Engineer: The target is a GTPase from Comamonas, possibly a single domain of it: MHHPIKRIVLLGPMGIGKTTAIRSLCGSLAIECDVPNLDKQAHAKETTTVGLDFGEIKLDDEDTLQVYGCPGQERYDFVREWALSLAFGAIVMVDIHEPHAMEQTIDLIQQCHAAPNIQAIVVLIARPASAAQQEMFTVRLSAHAECAVPVLSADPRNPSQMLDTLDIIAAMLPDEVQPR

The starting design is a 70-residue minibinder: DEEEKLEEKFEALRKRAKEALKEAESSKDAKSENSKRKLQLLKWILLALDNYKDEEVDEQISRLINYLER

How does it sit on the target?

Analyst: All the structures and binding effects we discuss are computed, and none is measured. The binder docks through its second and third helices. On helix 2, Glu33, Arg37 and Gln40 make hydrogen bonds, Leu41 rests against target Leu152 and Ile168, and Trp44 lies along target Ala148 to Pro150. Tyr52, in the connecting loop, hydrogen-bonds to target backbone. On helix 3, Arg63, Leu64 and Tyr67 meet the target stretch from Asp167 to Leu173.

Engineer: Call the best design so far the parent, and compare each variant with it. What does the binder mutation L64K do?

Analyst: L64K is predicted to be severely damaging. Leu64 sits against target Met172, and with lysine there the binder has no reliable placement. The likely cost is burying a charge in a hydrophobic patch.

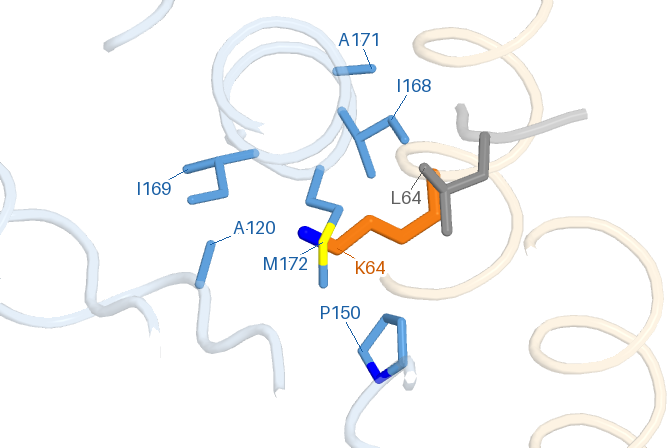
L64K overlaid on the parent's pose, with the old side chain gray, the new one orange, and target residues including Ile168 and Met172 blue. Here and below, any dashes link polar atoms that lie close in one sampled model; the text follows the consensus of the predictions, so the two can differ.

Engineer: What about N34T with K43Y?

Analyst: The pair is predicted to be deleterious. Binder Asn34 and Lys43 only graze target Asp164 and Glu135, respectively, and neither replacement holds a contact. Losing a positive charge near Glu135 may matter, but the two effects cannot be separated.

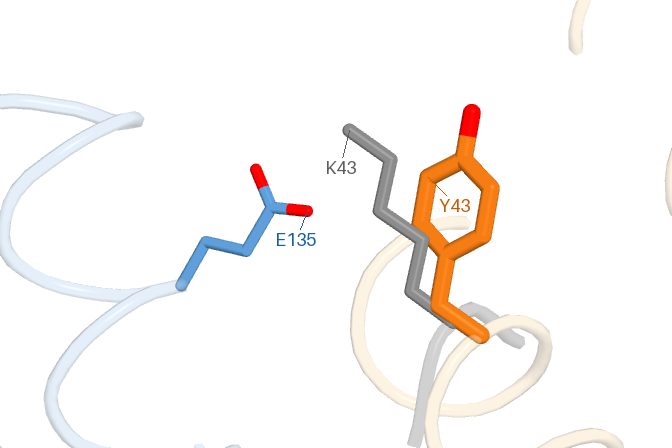
K43Y beside target Glu135.

Engineer: And L41Y?

Analyst: It is predicted to be highly deleterious. Leu41 fits against target Leu152 and Ile168, whereas the tyrosine variant finds no convincing docking arrangement. A large ring with a polar tip probably cannot fit that space.

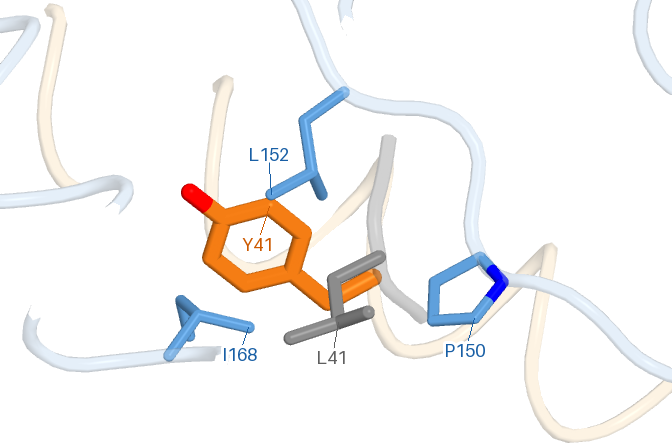
L41Y with target Pro150, Leu152 and Ile168.

Engineer: How does N34K fare?

Analyst: N34K is predicted to be advantageous, and this variant becomes the parent. Asn34 brushes target Asp164, while Lys34 has no lasting contact. Elsewhere, binder Arg63 gains packing against target Pro174. Longer-range attraction to Asp164 is plausible, but the direct contacts at this position do not explain the gain.

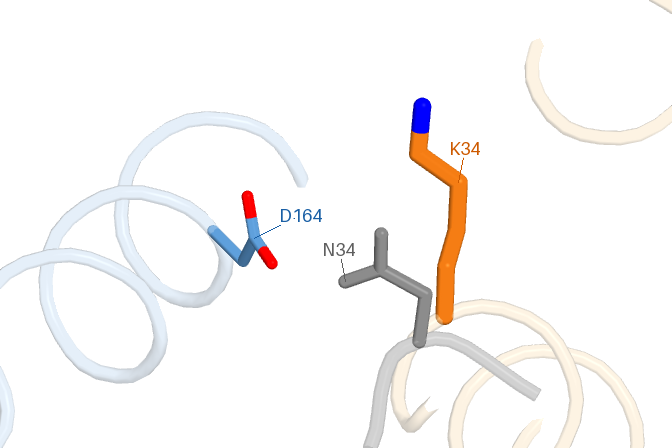
N34K near target Asp164.

Engineer: What happens with L41I?

Analyst: This mutation is predicted to be damaging. Both side chains touch target Leu152 and Ile168, so no partner is lost. Isoleucine branches closer to the backbone, which may spoil the fit or strain the helix. Together with the tyrosine result, this suggests that shape matters here as well as hydrophobicity.

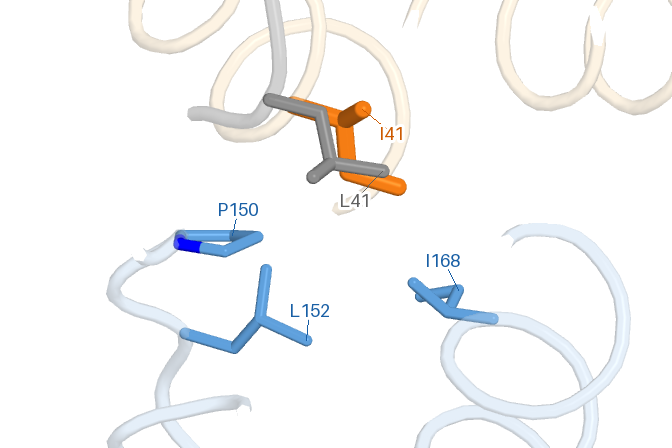
L41I against target Pro150, Leu152 and Ile168.

Engineer: And the same exchange at another site, L47I?

Analyst: L47I is predicted to be beneficial and joins N34K in the parent. Like leucine, Ile47 lies against target Thr138 and Val139. Nearby, binder Trp44 picks up target Thr138, and binder Asn51 trades its hydrogen bond to target Ser142 for packing. The different branching may let these neighbors settle more snugly.

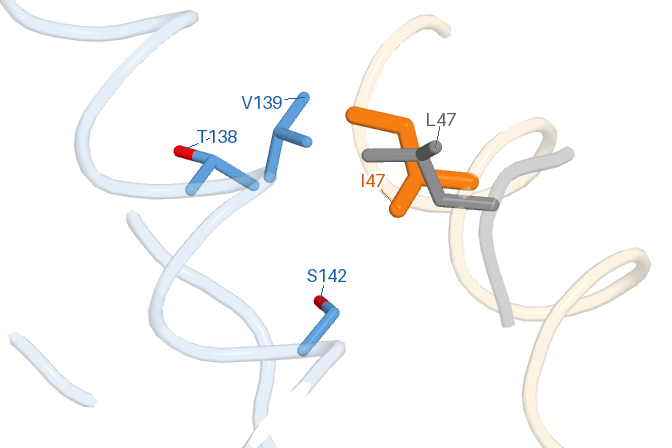
L47I with target Thr138, Val139 and Ser142.

Engineer: What does V57M do?

Analyst: It is predicted to be deleterious. Val57 nestles against target Ala148, which methionine only skims. Binder Tyr52 loses its hold on target Cys147 and gains a bond to the backbone of target His144, while binder Asn51 stops packing against target Ser142. The longer side chain seems to disturb the neighboring loop.

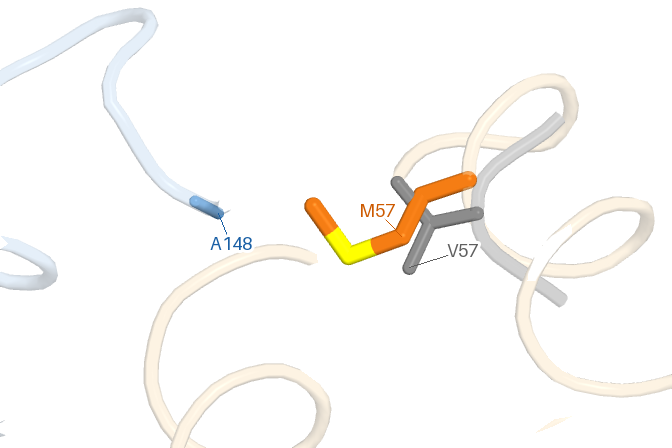
V57M beside target Ala148.

Engineer: How about I47H?

Analyst: Histidine is predicted to be damaging, so Ile47 stays. His47 touches target Ser142 instead of Thr138 and Val139. The packing gained by binder Trp44 and Asn51 disappears, as does a bond from binder Gln40 to target Ser153, although binder Arg37 gains one to target Thr165. A polar ring probably suits the methyl groups of Thr138 and Val139 poorly.

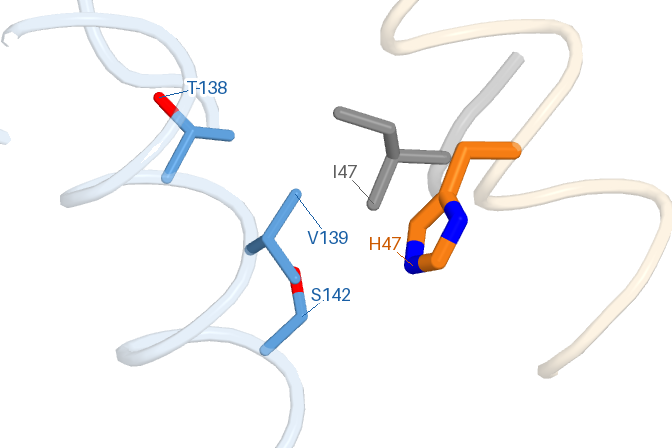
I47H with target Thr138, Val139 and Ser142.

Engineer: And L64A?

Analyst: L64A is predicted to be strongly deleterious. Alanine loses leucine's contact with target Met172, and binder Trp44, Asn51 and Arg63 also give up contacts. A new bond from binder Tyr67 to target Asp167 does not make up for that. Since alanine adds no charge, this position appears to need nonpolar bulk.

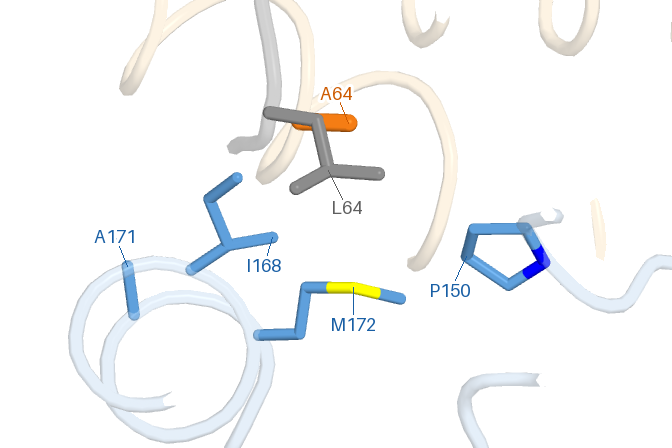
L64A among target Pro150, Ile168, Ala171 and Met172.

Engineer: What comes of combining Y52W and L64E?

Analyst: The combination is predicted to be severely damaging. In the parent, Tyr52 bonds to the backbone of target Ser142, Ala145 and Cys147, and Leu64 covers target Met172. The variant cannot be placed with confidence. Tryptophan lacks the hydroxyl and glutamate brings charge to a greasy patch, so either or both could be responsible.

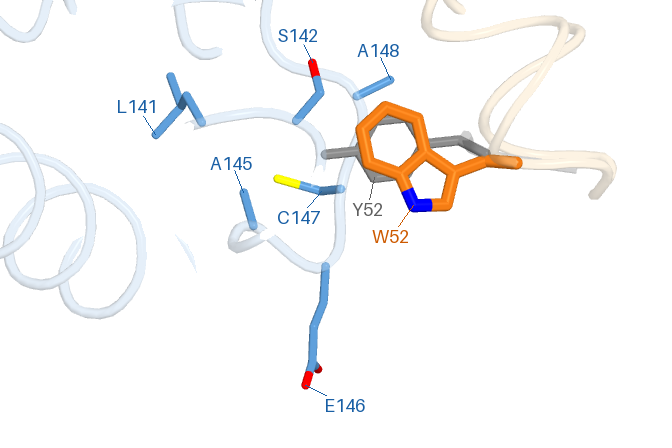
Y52W with target Ser142, Ala145, Cys147 and Ala148.

Engineer: What is the effect of N51S?

Analyst: It is predicted to be deleterious. Asn51 leans on target Ser142, but serine hardly reaches it, presumably because it is too short.

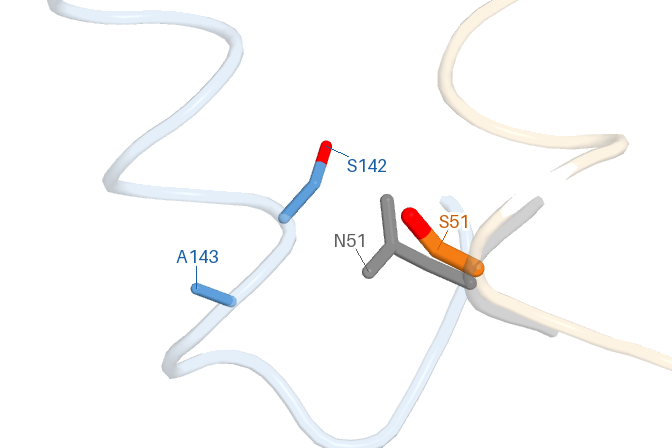
N51S beside target Ser142 and Ala143.

Engineer: And D58A with Q60T?

Analyst: Together they are predicted to be advantageous, and both pass into the parent. Gln60 lightly touches target Gln119, Ala148 and Met172, whereas Thr60 settles against Met172. Binder position 58 has no stable target contact as either residue. Threonine's methyl group may suit the methionine, and alanine may stabilize helix 3, but neither mutation can be credited alone.

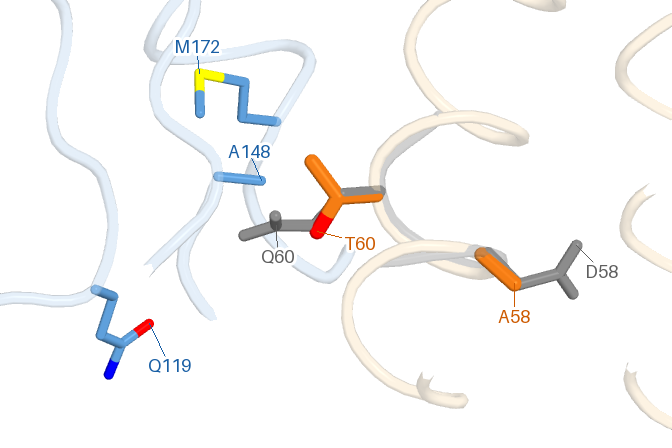
Q60T and D58A, with target Gln119, Ala148 and Met172.

Engineer: How does E33D compare?

Analyst: E33D is predicted to be neutral, and the parent keeps Glu33. Both acids hydrogen-bond to target Gln161, so the shorter reach appears sufficient.

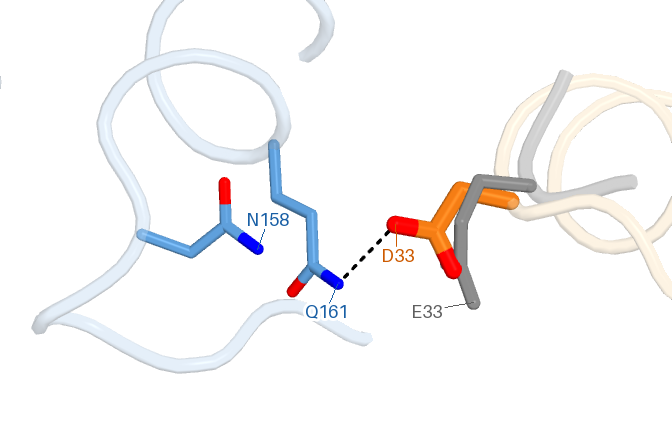
E33D near target Asn158 and Gln161.

Engineer: What about W44V?

Analyst: That is predicted to be very damaging. Trp44 spans target Thr138, Ala148, Val149 and Pro150 and bonds to the Val149 backbone. With valine, no dependable binding mode emerges, probably because it offers neither the broad ring nor its hydrogen-bond donor.

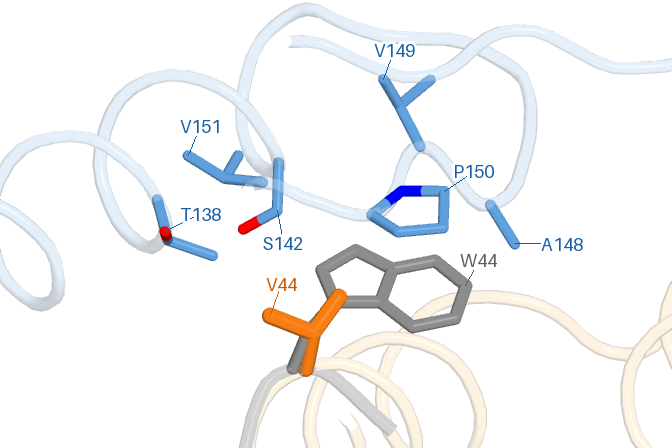
W44V with target Thr138, Ala148, Val149 and Pro150.

Engineer: And Y52E together with R63M?

Analyst: This variant is predicted to be highly deleterious. Glu52 keeps none of tyrosine's bonds or packing around the target loop. Met63 still touches target Met172, but lacks arginine's bonds to the Met172 and Leu173 backbone and its packing with Leu173 and Pro174. Binder Val57 and Thr60 gain some packing, while Leu64 loses target Ala171. Both mutations remove plausible anchors, and their shares of the damage are unknown.

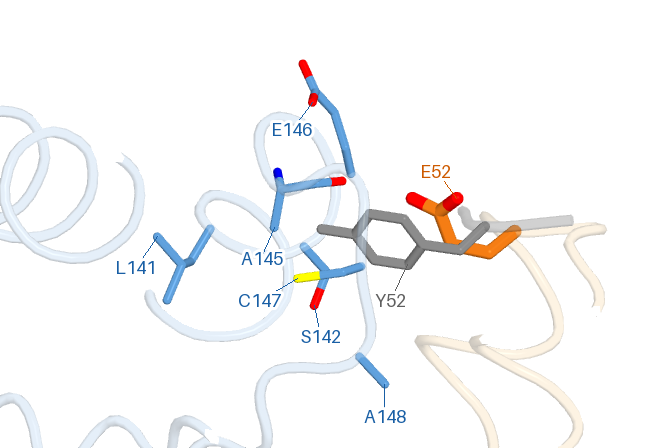
Y52E with target Ser142, Ala145, Glu146 and Cys147.

Engineer: What does Q40E do?

Analyst: It is predicted to be tolerated, with no real change, and is not carried forward. Glutamate keeps glutamine's packing with target Leu152 and Ser153 and its bonds to Ser153. The bond to target Gln134 goes, as does one from binder Arg37 to the backbone of target Gln161, which suggests that those are dispensable here.

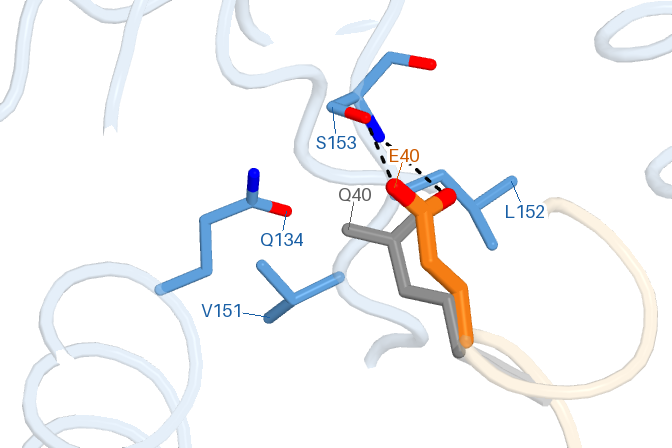
Q40E among target Gln134, Leu152 and Ser153.

Engineer: How about K5R with E33D?

Analyst: The pair is predicted to be neutral, leaving the parent unchanged. Binder position 5, on helix 1, makes no sustained target contact as lysine or arginine, and Asp33 again preserves the bond to target Gln161.

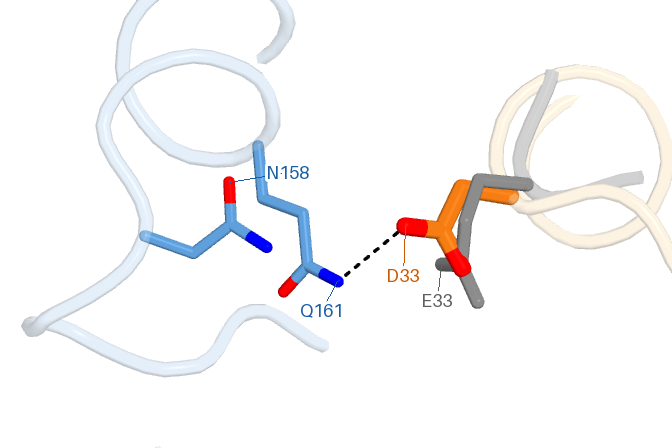
E33D in the paired variant, near target Asn158 and Gln161.

Engineer: And T60L?

Analyst: Leucine is predicted to be tolerated but brings no gain, so Thr60 remains. Both residues rest against target Met172, and the extra bulk finds no new partner.

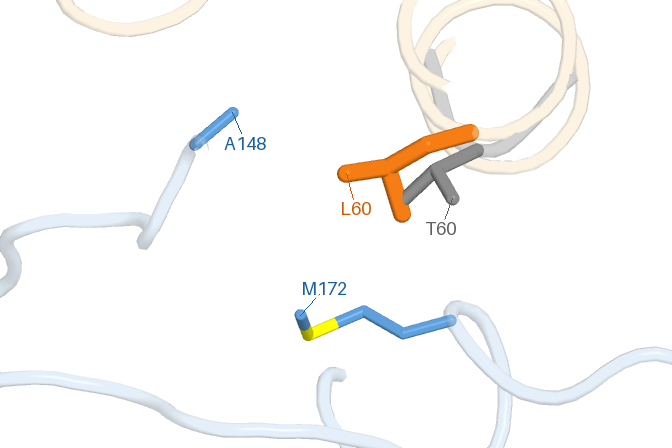
T60L with target Ala148 and Met172.

Engineer: Which design comes out best overall?

Analyst: The one carrying N34K, L47I, D58A and Q60T. Its predicted binding is far better than that of the starting design, and its interface is modelled with confidence.

Its sequence is: DEEEKLEEKFEALRKRAKEALKEAESSKDAKSEKSKRKLQLLKWILIALDNYKDEEVAETISRLINYLER

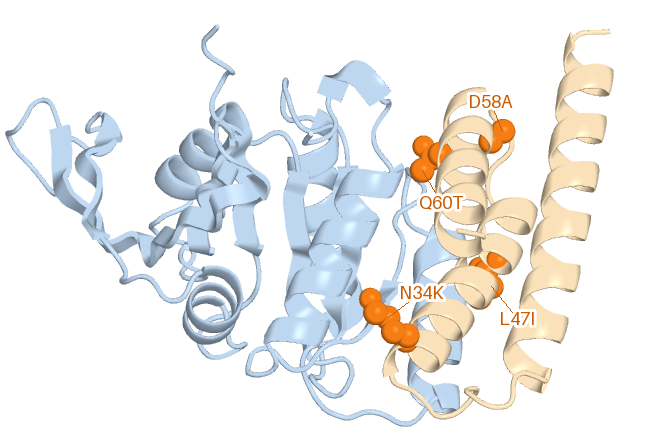
The final complex, with the target pale blue, the binder pale orange, and the side chains changed by N34K, L47I, D58A and Q60T as orange spheres.

Engineer: So what does this target want from a binder?

Analyst: The predictions favor a closely fitted hydrophobic center: binder Leu41 against target Leu152 and Ile168, binder Trp44 across the target loop around Val149, and binder Leu64 on target Met172. Beside these, they prefer compact branched residues, with binder Ile47 on target Thr138 and Val139 and binder Val57 on target Ala148. Binder Asn51 is favored over the shorter serine at target Ser142.

Binder Tyr52 and Arg63 appear to secure the edges through bonds to target backbone, though that evidence comes from paired mutations. Lysine is favored at binder position 34, and Ala58 and Thr60 are favored as a pair. There is room for either acid at binder position 33, glutamine or glutamate at 40, and threonine or leucine at 60.

On the binder, the predictions argue against charge or a tiny side chain at 64, tyrosine or isoleucine at 41, shrinking Trp44, a polar ring at 47, a long side chain at 57, and giving up Tyr52 and Arg63 together.